Designing a nanobody against a Kribbella YezG family antitoxin

The target is an antitoxin YezG family protein from Kribbella.

Target sequence: MDRKFALDDEGQDAAAELRYEMWQADKGTWYNADFSLTRSGGFHAEFDYDNPPFGGDVDADLLLEDQRLLPRTADQLPEWHPAARLDR

Starting nanobody, numbered sequentially along the chain: EVQLVESGGGLVQPGGSLRLSCTASGMISRSYVMGWYRQAPGNQRELAATISSSGVTKYADSVKGRFTISRDKNTVYLQMNSLKPEDTAVYYCHLILFKGFLPRTDYWGQGTQVTVSS

All structures and binding outcomes here are computed predictions, not measurements.

1. Q: What does S52R+V56D do to the starting nanobody, our first template? A: The variant is expected to be a weaker binder. In the template's CDR2, S52 hydrogen bonds to target E17 and V56 rests against target E21. The variant cannot be placed reliably, but arginine may crowd the space serine fits, while aspartate would bring a negative charge up to a glutamate.

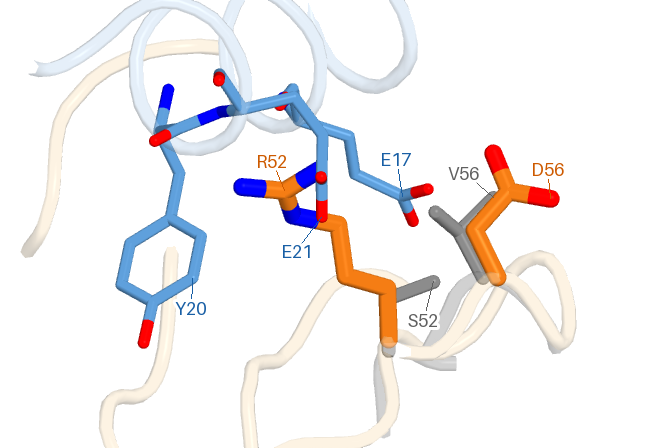
S52R+V56D near target E17, Y20 and E21, with old side chains in gray, new ones in orange and target residues in blue. In every panel, a dashed line is a polar contact in that particular model; the discussion ignores those that don't recur across predictions.

2. Q: How does S31P+D106Y fare? A: Weaker binding is expected. Binder S31 in CDR1 lies against target D13, while D106 in CDR3 forms a salt bridge with target R68 and touches L69. The new contacts are uncertain. Tyrosine cannot keep that salt bridge, and proline may restrict the shape of CDR1.

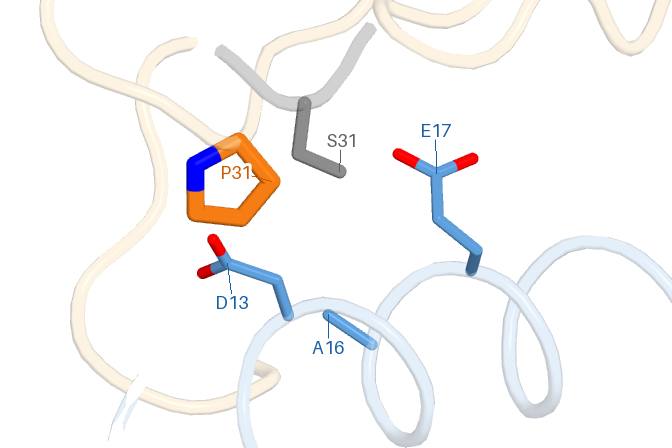
S31P beside target D13, A16 and E17.

3. Q: What about S31N+K58G+P103F? A: This is expected to be a weaker binder. In the template, S31 meets target D13, K58 grazes target Y20, E21 and W23, and P103 nestles against target D66, L69 and L70. No dependable pose emerges. Exchanging a compact, rigid proline for phenylalanine could reshape CDR3, though any of the replacements may be responsible.

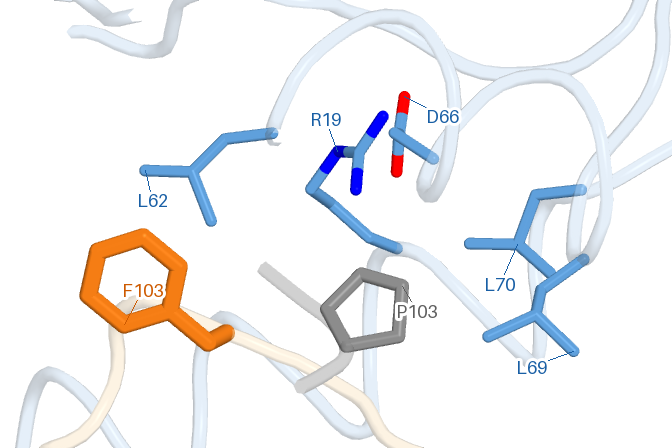
P103F with target R19, L62, D66, L69 and L70.

4. Q: What follows from F98G+R104P, both in CDR3? A: The expected result is a weaker binder. Binder F98 lays its ring against target A16 and Y20, whereas R104 only brushes target E65. The variant's position is unresolved, but glycine has no side chain to cover that nonpolar surface, a plausible cost. Proline may also constrain the loop.

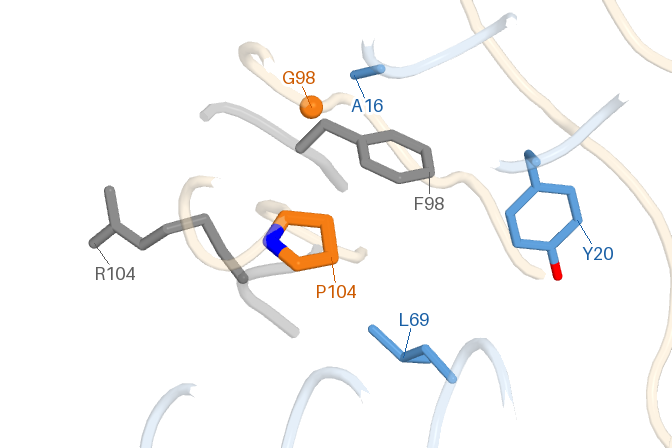
F98G+R104P with target A16, Y20 and L69.

5. Q: How does V33F+P103I compare with the template? A: It is expected to bind more weakly. Binder V33 in CDR1 sits against target Y20, and P103 against target D66, L69 and L70. Both replacements stay hydrophobic, so shape may be the issue: binder I96 and F98 already flank Y20, perhaps leaving little room for another ring. There is no trustworthy pose to check this against.

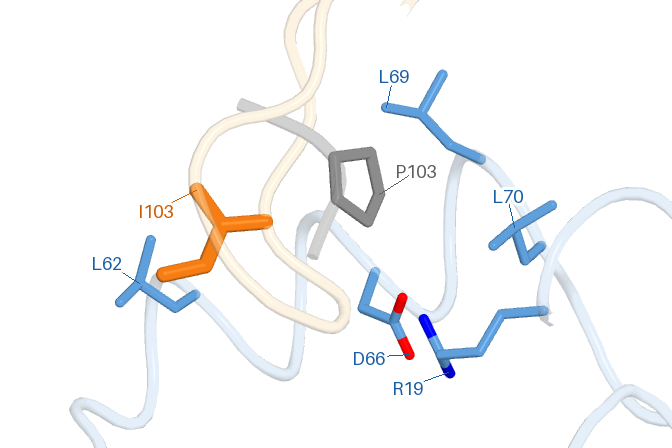
P103I near target R19, L62, D66, L69 and L70.

6. Q: What happens with R30H+D106Q? A: A weaker binder is expected. Template R30 forms salt bridges with target E10 and D13, as D106 does with target R68. The new arrangement is unclear, but mostly neutral histidine and uncharged glutamine are poor substitutes in ion pairs. Any relief of the repulsion between binder D106 and target E65 apparently does not compensate.

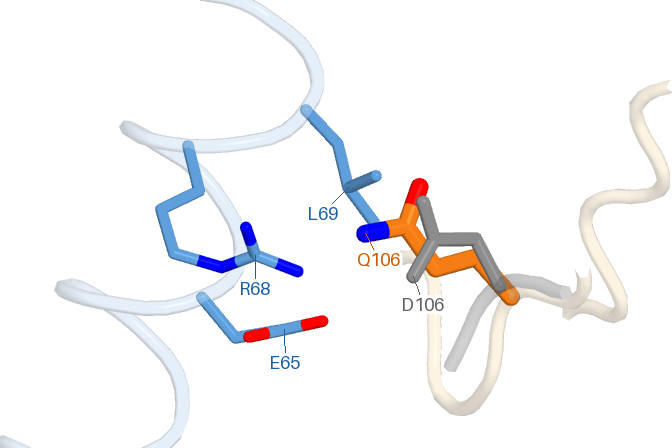
D106Q beside target E65, R68 and L69.

7. Q: Where does S52H+G100L lead? A: The variant is expected to be a weaker binder. Binder S52 hydrogen bonds to target E17, and G100 in CDR3 skims target Q12 and A16. Both replacements add bulk close to a target helix, and leucine limits the backbone freedom that glycine allows. Crowding is only an inference, since the variant has no well-defined pose.

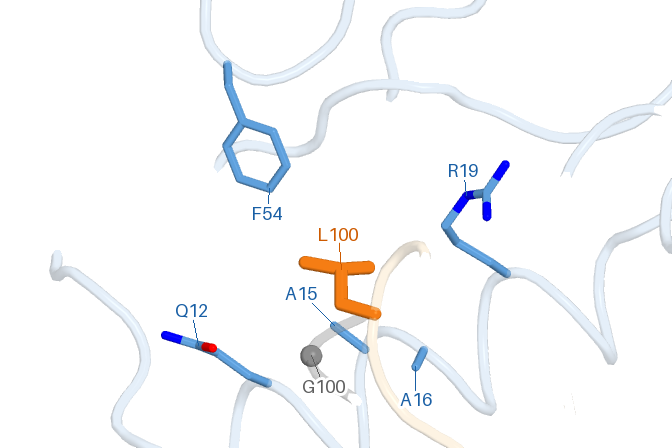
G100L with target Q12, A15, A16, R19 and F54.

8. Q: How does R30K+V33L+R104A fare? A: It is expected to be a stronger binder and becomes the template. Binder K30 gives up arginine's salt bridges and only grazes target D13, L33 stays against target Y20, and A104 lightly touches target L62 and E65. Elsewhere in CDR3, F101 trades target A15 for Y31, and L102 gains target F54. Better hydrophobic seating of this loop may outweigh the lost ion pairs, but no single replacement can take the credit.

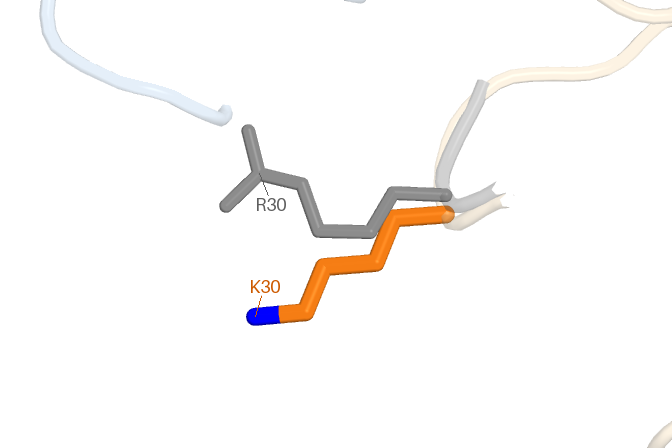
R30K, with no target residue close enough to be drawn.

9. Q: What does F98G+A104I do? A: A much weaker binder is expected. The binder loses the ring that covers target A16 and Y20, and gains a branched side chain where alanine scarcely reaches target L62 and E65. The new contacts cannot be assigned. Together with round 4, this suggests that F98 matters, although neither round changes it alone.

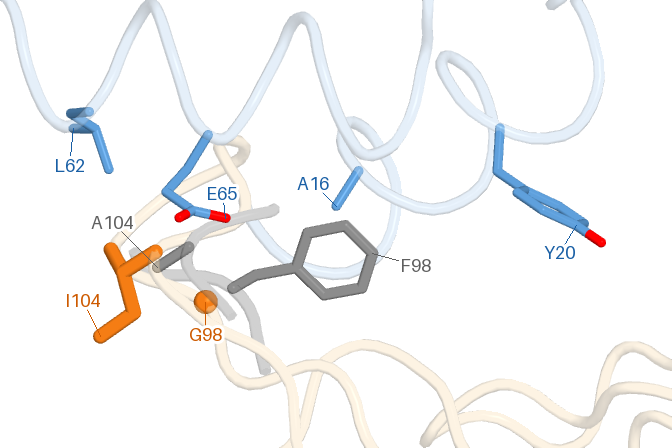
F98G+A104I with target A16, Y20, L62 and E65.

10. Q: What comes of I96V+L102D in CDR3? A: The variant is expected to bind more weakly. Template I96 touches target Y20, and L102 lies against target F54 and L62. Without a reliable pose, the explanation rests on chemistry: valine shortens the reach toward Y20, and aspartate would put a charge on a hydrophobic patch near acidic target D66.

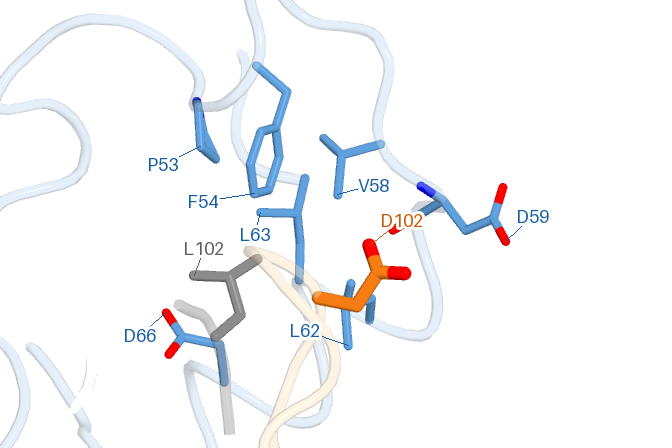
L102D among target residues including P53, F54, L62 and D66.

11. Q: And F98Y+D106K? A: This is expected to be a far weaker binder. Tyrosine adds a hydroxyl to the binder ring that meets target A16 and Y20, and lysine reverses the charge that pairs with target R68. Although lysine might suit nearby target E65, repulsion from R68 or an awkwardly buried hydroxyl could cost more. The variant's placement is too uncertain to tell.

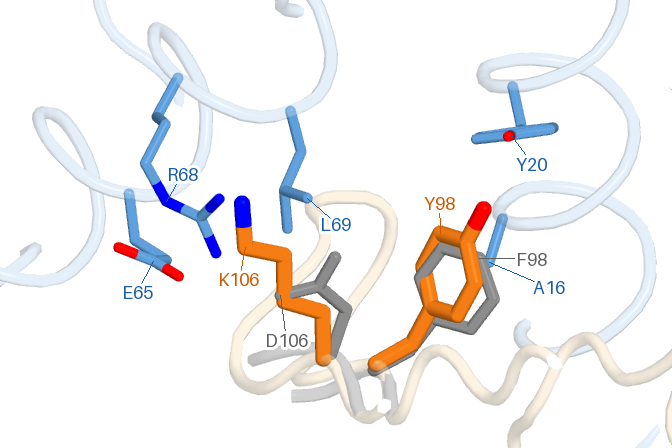
F98Y+D106K with target A16, Y20, E65, R68 and L69.

12. Q: What is the effect of S31I+A104V+T105V? A: Much weaker binding is expected. In this template S31 hydrogen bonds to target D13, while A104 and T105 make only glancing contact around target L62, E65 and L69. No firm pose is available, but isoleucine lacks serine's hydrogen-bonding hydroxyl, and all three replacements add nonpolar surface near acidic residues, which probably suits them poorly.

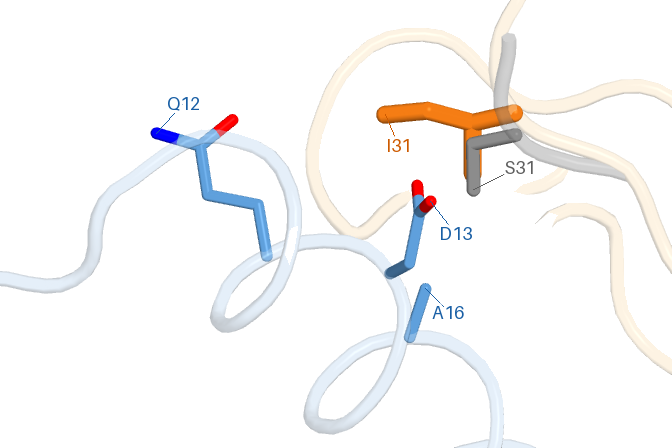
S31I beside target Q12, D13 and A16.

13. Q: What happens with L33A+P103Y? A: A stronger binder is expected, and both replacements enter the template. Binder A33 still touches target Y20, while Y103 lies against target L62 in place of proline's D66, L69 and L70. Binder T50 now meets and hydrogen bonds to target Y20, and S52 bonds to target E21, although F101 loses target A16, Y31 and P53. The smaller alanine may let CDR2 settle closer, but its effect cannot be separated from the tyrosine's.

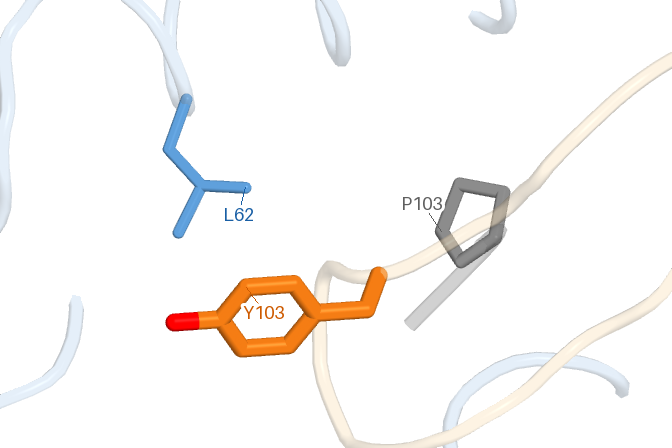
P103Y beside target L62.

14. Q: How does A33Q+L102W compare? A: It is expected to be a much weaker binder. Binder W102 keeps leucine's contacts with target P53, F54, L62 and D66, adds R19, Y31 and L63, and hydrogen bonds to the target Y31 backbone. However, binder Q33 hardly reaches target Y20, T50 loses its hold on that ring, and F101 leaves target R19. The disruption around Y20 may outweigh the tryptophan's gains: a side chain that touches more need not make a better interface.

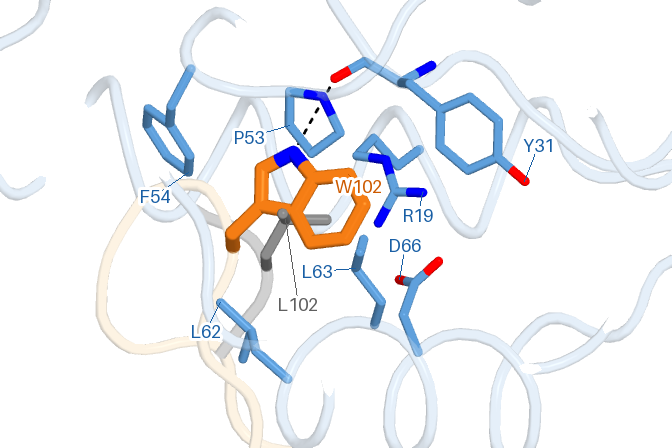
L102W among target R19, Y31, P53, F54, L62, L63 and D66.

15. Q: What does S31T+F98L do? A: The variant is expected to bind more weakly. Binder T31 still meets target D13 and E17, and L98 still meets target A16, E17 and Y20. Elsewhere, binder S52 loses target E17, while K58 gains a hydrogen bond to the target Y20 backbone and I96 reaches target L69. These mixed changes do not clearly explain the result, though leucine may cover the surface less well than a flat ring.

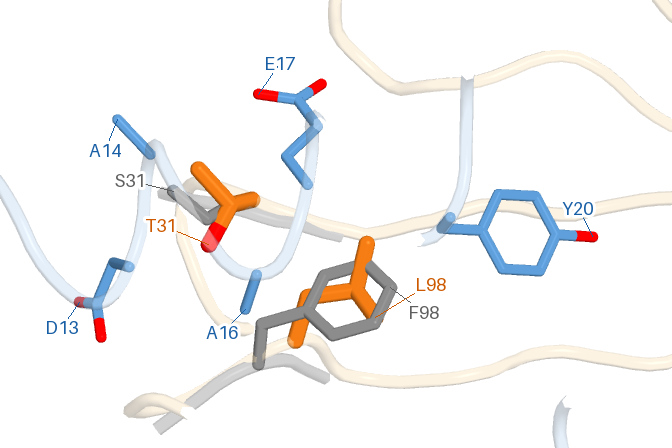
S31T+F98L with target D13, A14, A16, E17 and Y20.

16. Q: What about S54G+K58R in CDR2? A: This is expected to be a stronger binder and is carried forward as the template. Binder G54 keeps a backbone hydrogen bond to target E17 but loses serine's side-chain bonds to E17 and E21. Binder R58 bonds to the backbone of target Y20 and W23, where lysine bonds to that of E21 and W23, and rests on W23 instead of E21. Target E17 also gains a bond from the binder's S53 backbone and loses one from S52. Arginine's flat, hydrogen-bond-donating tip may suit a site offering both carbonyls and a tryptophan.

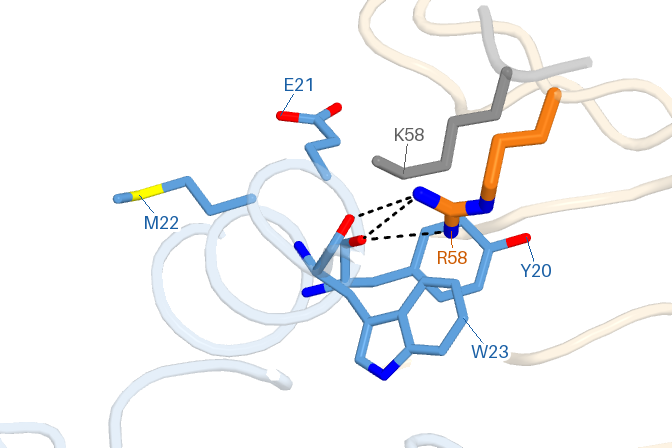
K58R with target Y20, E21, M22 and W23.

17. Q: Where does A33L+F98L lead? A: A far weaker binder is expected. The pose shifts, and both binder positions leave target Y20: L33 merely brushes target E17, and L98 retains only target A16. Binder T50 loses its bond to Y20, while S53 and G54 gain bonds to target D13. Leucine at 33 is part of the improvement in round 8, so its fit probably depends on its neighbors, perhaps including F98.

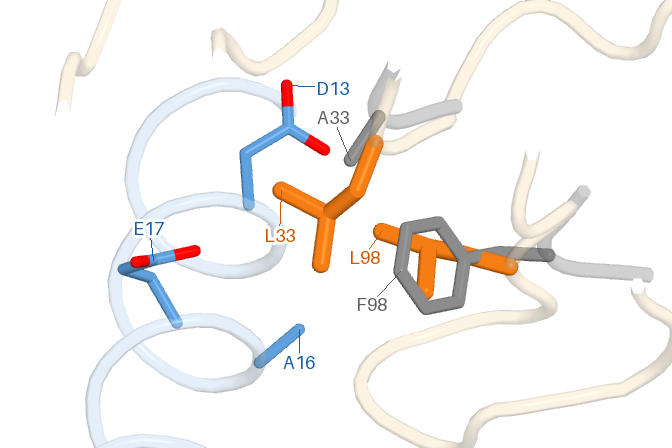
A33L+F98L near target D13, A16 and E17.

18. Q: What follows from I28N+G54S? A: The variant is expected to be a stronger binder and becomes the template. Binder position 28 in CDR1 has no lasting target contact before or after. The restored S54 hydrogen bonds to target E21 in place of glycine's backbone bond to E17. Binder S31 switches its bond from target E17 to the A14 backbone, F101 gains target A15, and L102 loses target D66. Serine's return hints that K58R drives the gain in round 16, but neither round isolates a replacement, and N28 could act indirectly.

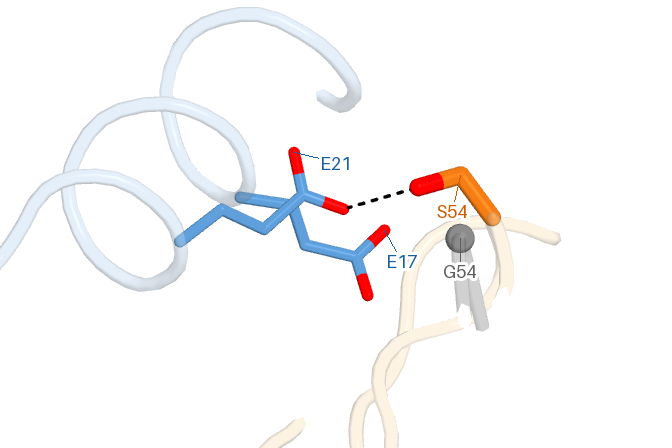
G54S beside target E17 and E21.

The best design overall comes from round 18. It carries I28N+R30K+V33A+K58R+P103Y+R104A and is expected to be a much stronger binder than the starting nanobody, with a confidently modelled interface.

Best design: EVQLVESGGGLVQPGGSLRLSCTASGMNSKSYAMGWYRQAPGNQRELAATISSSGVTRYADSVKGRFTISRDKNTVYLQMNSLKPEDTAVYYCHLILFKGFLYATDYWGQGTQVTVSS

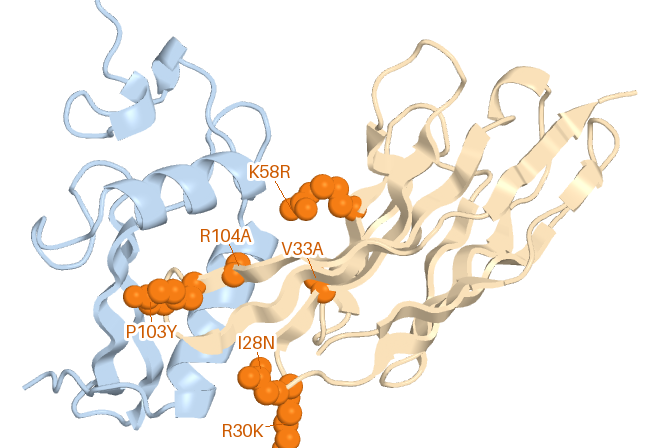
The whole final complex, with the target in pale blue, the binder in pale orange and side chains that differ from the start as orange spheres.

What does this target want from a binder? The predictions favor a close fit around target Y20, supplied by a small binder residue at 33, a hydrogen bond from T50, and hydrophobic I96 and F98. Along target D13, E17 and E21 they favor small hydrogen-bonding side chains, namely binder serines at 29, 31 and 52 to 54, with R58 reaching the target backbone at Y20 and W23.

In CDR3, they favor hydrophobic or aromatic residues at 101 to 103, which together cover the patch around target P53, F54 and L62. Salt bridges complete the modelled interface, joining binder K30 to target E10, binder K99 to target D13, and binder D106 to target R68.

The predictions disfavor variants that replace binder S31, F98 or D106, enlarge S52, put a negative charge at 102, or loosen the hold on target Y20. Because every round combines replacements, these preferences are inferred from patterns, and none is established for one residue alone.